Client: My target is a carrier domain-containing protein from Pseudomonadaceae: MFNQVKALTESAVRQQDLLLGTPIDLSRGEDSRLYGVDGSIDSLTLVSIIVDVEEKLRSQLGVEVRLADTTDLPETATPFATLGTLIAYIMDRLSAAQASVQAV

My starting binder is a nanobody: QVQLQESGGGLVQAGGSLRLSCAASGYLIGIFIMAWYRQAPGKEREFVAAISSSGSTYYADSVKGRFTISRDNAKNTVYLQMNSLKPEDTAVYYCAAFRLSRYSIDLYWGQGTQVTVSS

This is the structural model for those sequences.
Amino acid sequence: MFNQVKALTESAVRQQDLLLGTPIDLSRGEDSRLYGVDGSIDSLTLVSIIVDVEEKLRSQLGVEVRLADTTDLPETATPFATLGTLIAYIMDRLSAAQASVQAV
Amino acid sequence: QVQLQESGGGLVQAGGSLRLSCAASGYLIGIFIMAWYRQAPGKEREFVAAISSSGSTYYADSVKGRFTISRDNAKNTVYLQMNSLKPEDTAVYYCAAFRLSRYSIDLYWGQGTQVTVSS
């Protein structure tokens, strides 16, 4: 599960390289910065990544999750700050969605 | 609540043109990035074009030079002018509105409008 989510998240980030014409720096692995004060991407790029991940989760894993709705997170949460925090956020949302399906 | 209503889809022959409209309600001038995405049968939803609150435009390589996104803030409406249409442009086109706040992403989708390009 984690390796699948990591791979599809990296794929979504790499697809934005083609759109932007400038590679997003993933050389620090999960510590690579994405969105924020010191991040390498802007808000359009972030949303494009989120939309692509939601689509990949649906198409590849058959799970529908809403990653753009962060209203239930604490004010201090930074789910989009680094590749690692993004993957962890996706894992959390995916686990909650799968738990709901299994409980039915 | 932001609500988005797409219109202007339909059937067109290859080489033809269509203009899609996305009327927004609850929309304030300059606070949302507006975008178009599309989804063909059996494929993933993909980015087409976006326009920032300041008017900067962005295009997927597959549509650059053929499609033009624009906004009319007085009418709370975003347009996608699609020229030189190809069969591979056949898809449901979705309007999206988003902004980043300090604590969240506000992202809204329209219901989609079908575009079919015949050869």
């Amino acid at each position: 599960m984690f390796n699948q989510v990591k791979a599809l998240t990296e794929s979504a980030v790499r697809q934005q390289d083609l759109l932007l014409g400038t590679p997003i720096d993933l050389s620090r692995g999960e510590d690579s910065r994405l969105y924020g004060v010191d991040g390498s991407i802007d808000s359009l790029t972030l949303v494009s990544i989120i939309v692509d991940v939601e689509e990949k989760l649906r198409s590849q894993l058959g799970v529908e999750v809403r990653l753009a709705d962060t209203t239930d997170l604490p004010e201090t949460a930074t789910p989009f700050a680094t590749l690692g925090t993004l993957i962890a956020y996706i894992m959390d949302r995916l686990s909650a969605a799968q738990a709901s399906v299994q409980a039915v | 609540q932001v609500q988005l209503q797409e219109s202007g889809g339909g059937l067109v022959q290859a080489g033809g043109s269509l203009r899609l409209s996305c009327a927004a309600s609850g929309y304030l001038i300059g606070i949302f990035i507006m975008a178009w995405y599309r989804q063909a049968p059996g494929k993933e939803r993909e980015f087409v074009a976006a326009i920032s609150s300041s008017g900067s435009t962005y295009y997927a390589d597959s549509v650059k030079g053929r499609f033009t996104i624009s906004r009319d803030n007085a009418k709370n409406t975003v347009y996608l002018q699609m020229n030189s249409l190809k069969p591979e442009d056949t898809a449901v086109y979705y309007c999206a509105a988003f902004r980043l706040s300090r604590y969240s992403i506000d992202l809204y989708w329209g219901q989609g409008t079908q575009v079919t390009v015949s050869s």

Where do they meet?

Consultant: At a mostly helical site, where target L44, V47 and V51 form a hydrophobic ridge, bordered by acidic D42 and E55 and by loops carrying Y35, A68, T70 and F80. The nanobody covers it with CDR2, CDR3 and framework residues. Numbering is sequential along each chain, with no antibody scheme. All structures and outcomes here are computer predictions rather than measurements.

Client: Call the best design so far the template. What if the first step gives it the replacements I33->L, F98->I and L107->H?

Consultant: That is expected to hurt. In the template, CDR1's I33 grazes target S43 and L44, while in CDR3, F98 rests on target L44 and V47, and L107 on target A68. The variant has no reliable pose, and no single replacement can be blamed.

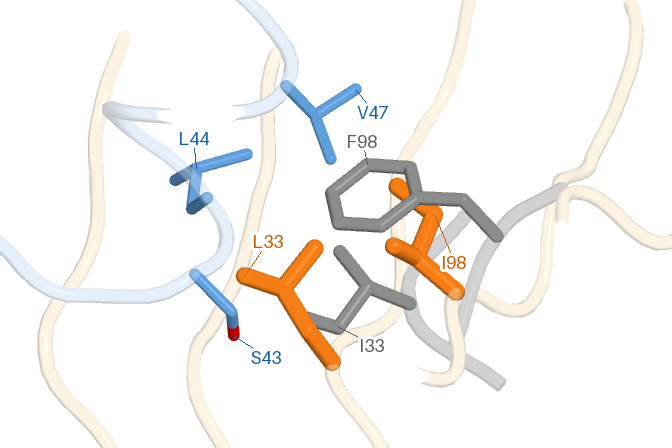
F98->I and I33->L near target S43, L44 and V47, with old side chains gray, new ones orange and target residues blue. Dashes in these pictures mark polar contacts in a single prediction; some don't hold up in repeat predictions, and the text doesn't count them.

Client: And F98->L alone?

Consultant: It is also expected to hurt, and yields no trustworthy pose. Leucine is still hydrophobic, which suggests that covering target L44 and V47 takes the breadth or flat shape of the ring.

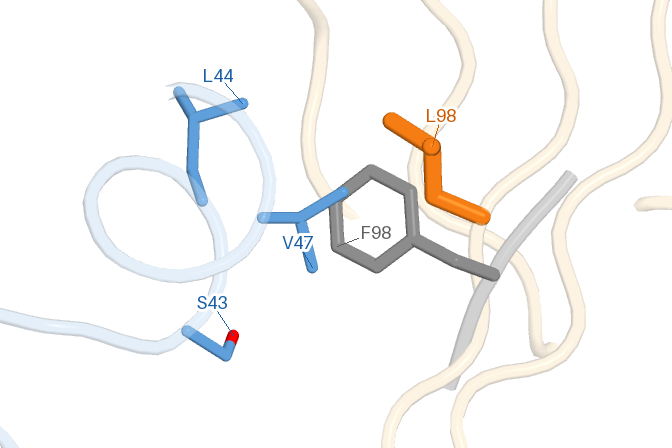
F98->L beside target S43, L44 and V47.

Client: What about Y58->F, S104->Q and I105->F?

Consultant: Little change is predicted, so the template stays. Binder position 58, in CDR2, still leans on target L44 without its hydroxyl, and CDR3 position 104 still only brushes target T70. Binder F105 keeps target A68 and F80 while trading L46 for V47 and I50.

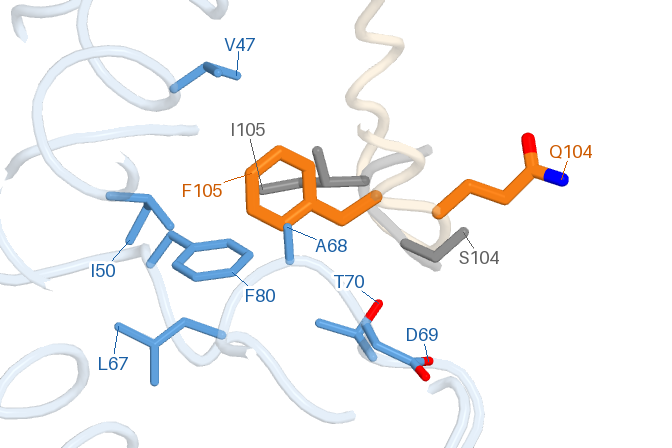
I105->F and S104->Q with target V47, I50, A68, T70 and F80.

Client: How does Y58->R fare?

Consultant: It is expected to help, and joins the template. Tyrosine lay against target L44. Arginine keeps that contact and adds a salt bridge to target D42 and a hydrogen bond to T45. Its long stem and positive tip seem suited to a spot where the ridge meets an acidic edge.

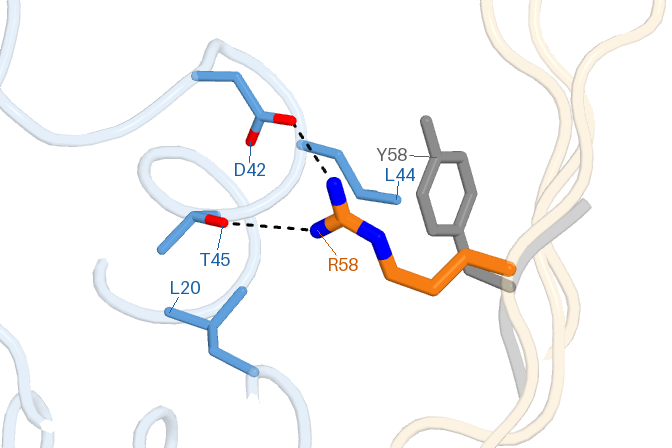
Y58->R with target D42, L44 and T45.

Client: Suppose the next step is L107->W.

Consultant: The prediction is that it hurts. Leucine sits against target A68, whereas the tryptophan variant cannot be placed with confidence. There may be too little room beside that loop.

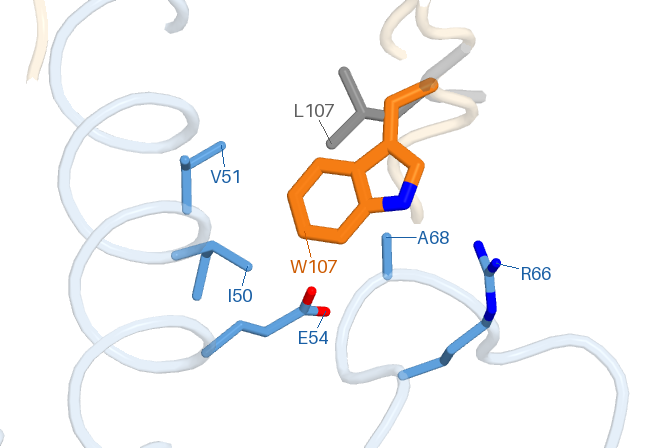
L107->W near target V51, R66 and A68.

Client: What do R58->Q, L100->V and D106->Q do together?

Consultant: They are expected to make no real difference, and are not kept. Binder Q58 loses the bonds to target D42 and T45 but touches L19 and L44. In CDR3, V100 holds target Y35 and S43 while releasing L46, and Q106 skims target A68. Binder I105 also gains a backbone hydrogen bond to target T70, so gains may offset losses.

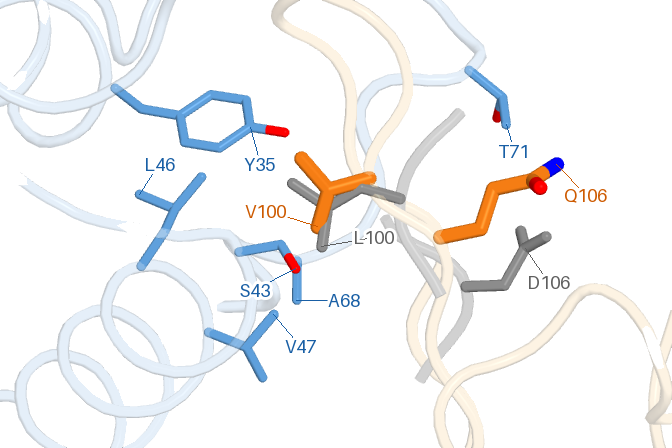
L100->V and D106->Q with target Y35, S43, L46 and A68.

Client: And A50->W, in CDR2?

Consultant: That one is predicted to hurt. Alanine's methyl group already reaches target L44, so a double ring probably crowds the ridge, though there is no dependable pose to show it.

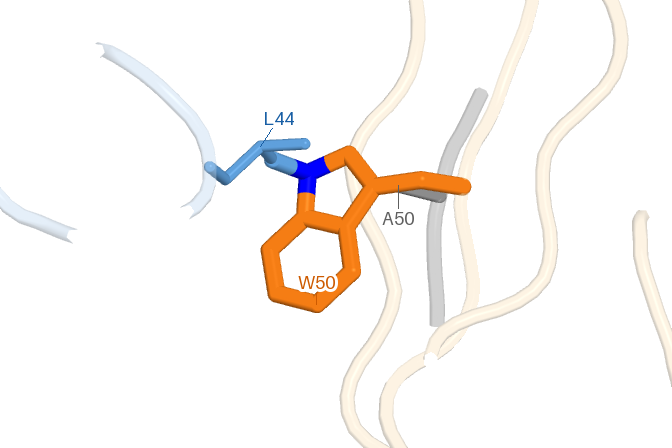
A50->W beside target L44.

Client: What of R58->I, Y59->L and F98->L?

Consultant: Expect these to hurt badly. No reliable pose emerges. Isoleucine cannot make arginine's bonds to target D42 and T45, and binder F98 gives up the ring covering target S43, L44 and V47. Binder Y59 only grazed target L19. F98->L was unfavorable alone, but its share here is unknown.

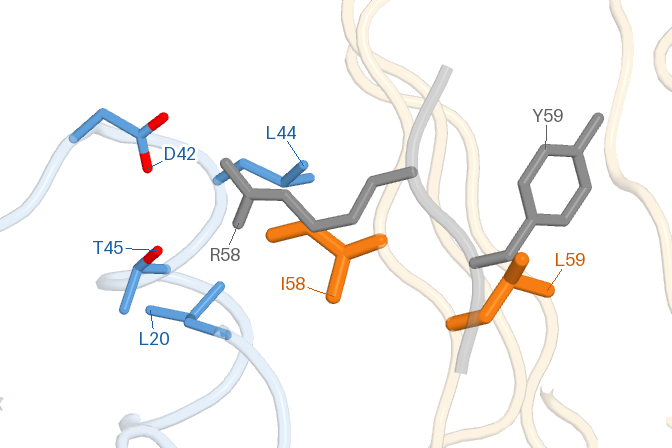
R58->I and Y59->L near target D42, L44 and T45.

Client: Then R58->A by itself?

Consultant: It is expected to hurt, leaving the pose uncertain. Alanine has no charge for target D42, no side-chain donor for T45 and little surface for L44, which plausibly explains the loss.

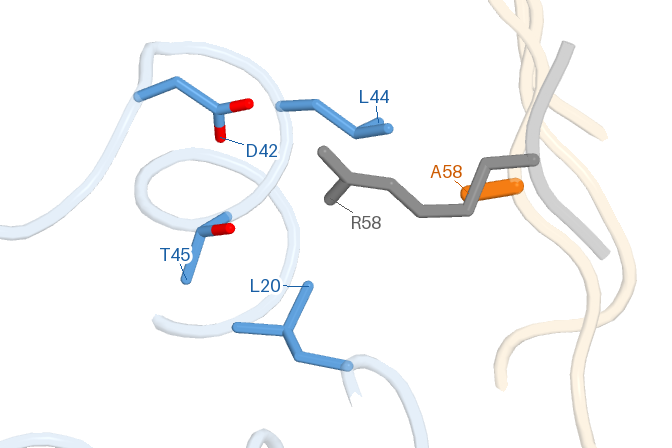
R58->A with target D42, L44 and T45.

Client: Back in CDR3, what does Y103->W do?

Consultant: The predicted effect is neutral, so the template stands. Tyrosine touches target E75, and its backbone bonds to T70. Tryptophan keeps that bond, spreads over target Y35 and T78 through A81, and hydrogen-bonds to the backbone of A77. The contacts don't explain why this earns nothing.

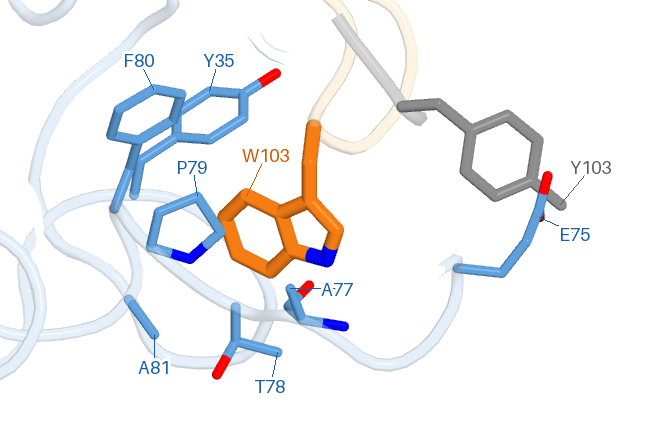
Y103->W with target Y35, E75, A77, T78 and F80.

Client: And Y103->K?

Consultant: Again no real change is expected, and tyrosine stays. Lysine exchanges the contact with target E75 for a hydrogen bond to the backbone of L73. The backbone bond to target T70 survives with all three residues, so the side chain may matter little.

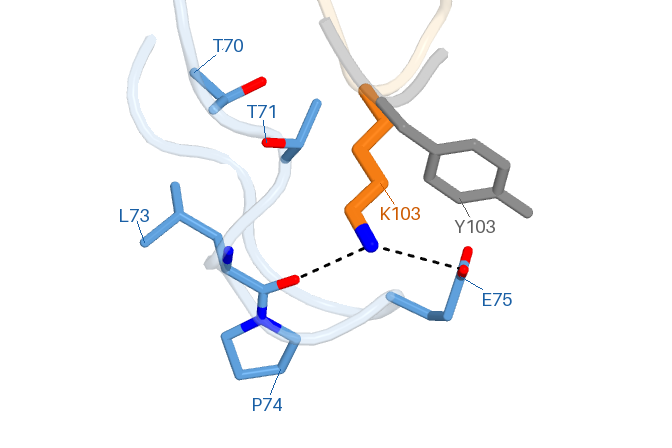
Y103->K near target T70, L73 and E75.

Client: How about I105->Y?

Consultant: This step is expected to hurt. Isoleucine nestles against target A68 and F80, while tyrosine gives no convincing pose. Phenylalanine was tolerated alongside other replacements, so the trouble may be a hydroxyl in a nonpolar spot.

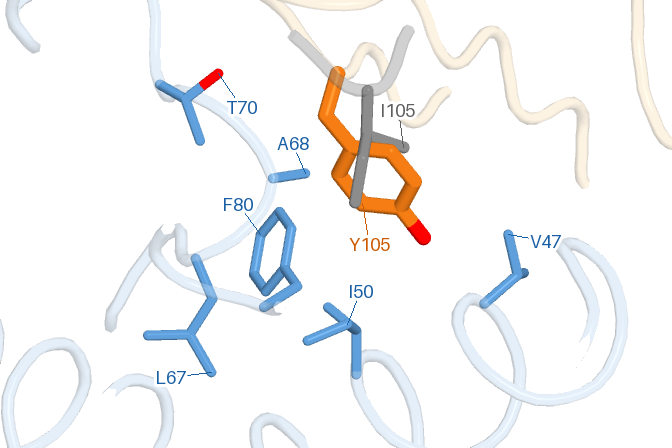
I105->Y with target V47, I50, A68 and F80.

Client: What happens with L107->G?

Consultant: It is expected to help greatly, and this becomes the template. Leucine merely rested on target A68, whereas glycine's backbone hydrogen-bonds to target R66 and to the backbone of A68. Removing the side chain probably lets the two main chains approach.

The wider interface shifts too. Binder R45 engages target E55, and binder S52 takes over from A50 against target L44. Binder Y37 loses its hydrogen bond to target S48, and binder E44 its salt bridge to target K56.

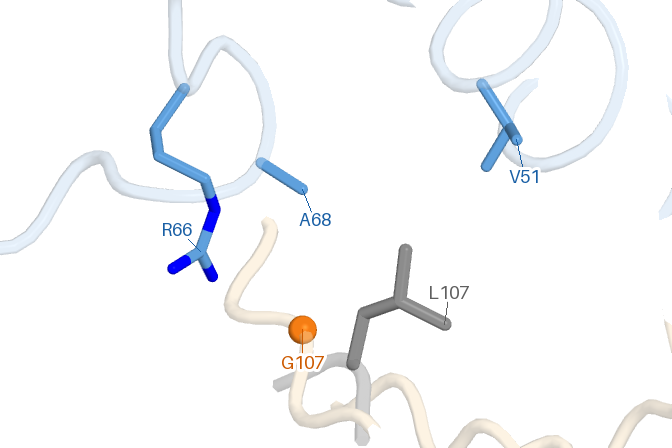
L107->G beside target V51, R66 and A68.

Client: On that template, what does F98->I do?

Consultant: It is predicted to hurt a great deal. The ring now spans target V47, V51 and A68, but isoleucine reaches only V47. Nearby packing rearranges, and binder D106 loses its hydrogen bond to the backbone of target T70. The ring may both cover the ridge and brace CDR3.

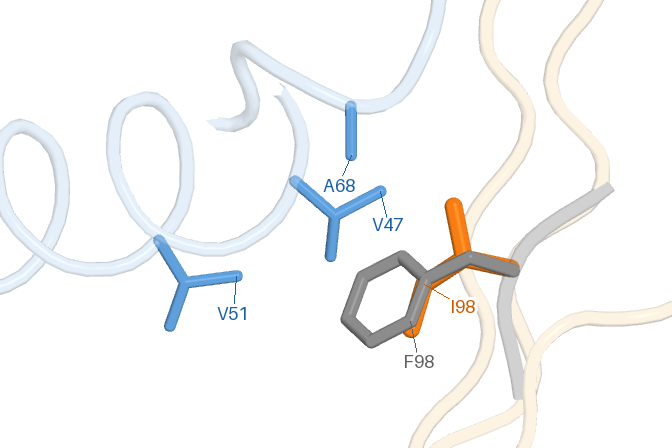
F98->I with target V47, V51 and A68.

Client: And F98->P?

Consultant: That too is expected to hurt severely, with no credible pose. Proline probably cannot span target V47, V51 and A68, and its constrained backbone may distort the base of CDR3.

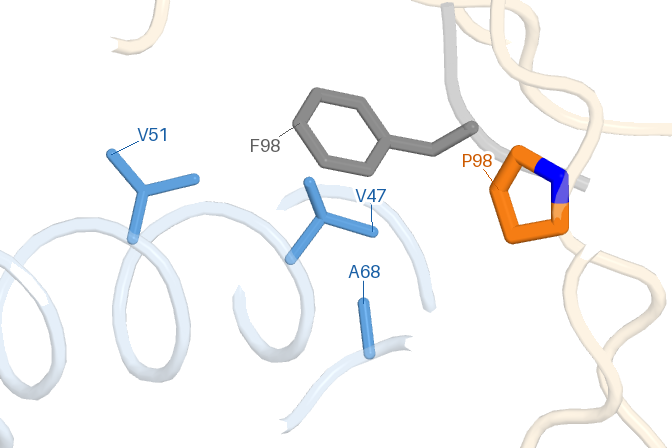
F98->P near target V47, V51 and A68.

Client: What about I33->M, R102->S and G107->I?

Consultant: Together they are expected to hurt substantially. Binder M33 keeps isoleucine's contacts with target S43 and L44, and binder S102 loses only a faint touch on target Y35. Binder I107 lies against target A68 without glycine's backbone bonds, and binder F98 slips off target V51 and A68. Position 107 is the likeliest cause, though this step doesn't isolate it.

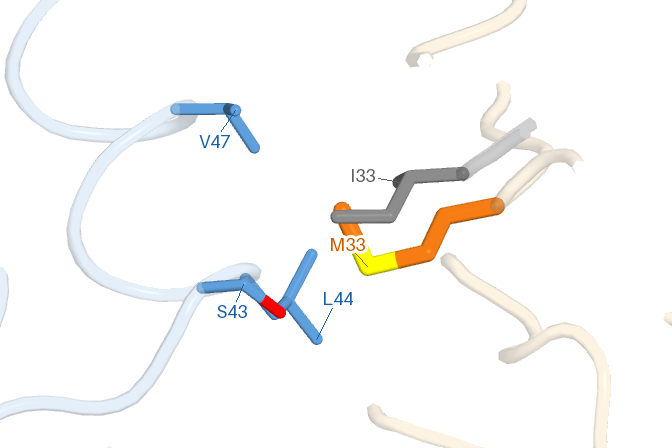
I33->M beside target S43, L44 and V47.

Client: And L100->V, Y103->V and D106->Q?

Consultant: These are expected to help, and all enter the template. Binder V100 keeps target Y35 and S43 but leaves V47. Binder V103 only skims the loop where tyrosine pressed on target T78. Replacing binder D106 removes a negative charge near target D69, at the cost of a hydrogen bond to T70.

Binder S101 gains a backbone bond to target Y35, while binder I105 loses one with target D69. Less repulsion is a plausible reason, but the credit belongs to the set.

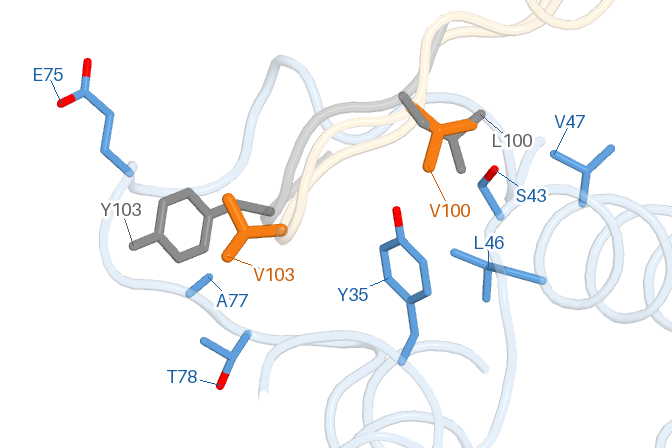
Y103->V and L100->V with target Y35, S43, V47 and T78.

Client: Which design comes out best overall?

Consultant: The one carrying Y58->R, L100->V, Y103->V, D106->Q and L107->G: QVQLQESGGGLVQAGGSLRLSCAASGYLIGIFIMAWYRQAPGKEREFVAAISSSGSTRYADSVKGRFTISRDNAKNTVYLQMNSLKPEDTAVYYCAAFRVSRVSIQGYWGQGTQVTVSS

It is predicted to bind far better than the start, with moderate confidence in the modelled interface.

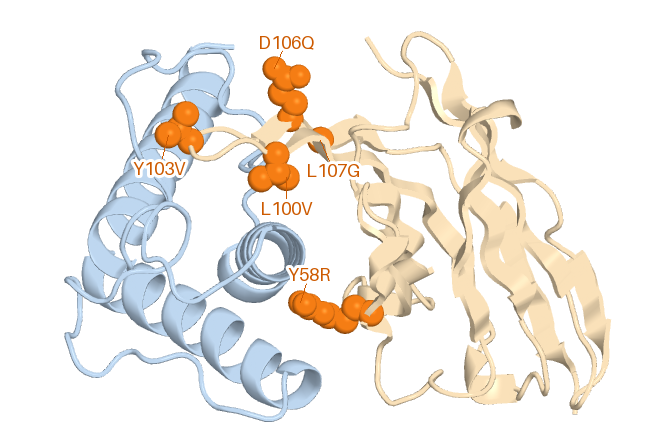
The whole final complex, with the target pale blue, the binder pale orange and side chains that differ from the start as orange spheres.

Client: So what does this target want from a binder?

Consultant: The predictions favor a covered hydrophobic ridge with polar bonds along its edges. On the binder, that means phenylalanine at 98 over target V47, V51 and A68, arginine at 58 for target D42 and T45, and glycine at 107 to pair with the backbone of target A68. Binder position 105 suits a nonpolar side chain against target A68 and F80.

The binder's framework supports these, with Y37 and W109 on target V51, F47 on target L19, and R45 forming salt bridges with target E54 and E55. Binder position 103 is permissive, and V100, V103 and an uncharged Q106 are favored as a group.

The predictions argue against leucine, isoleucine or proline at binder position 98, bulk at 50 or 107, alanine at 58 and tyrosine at 105.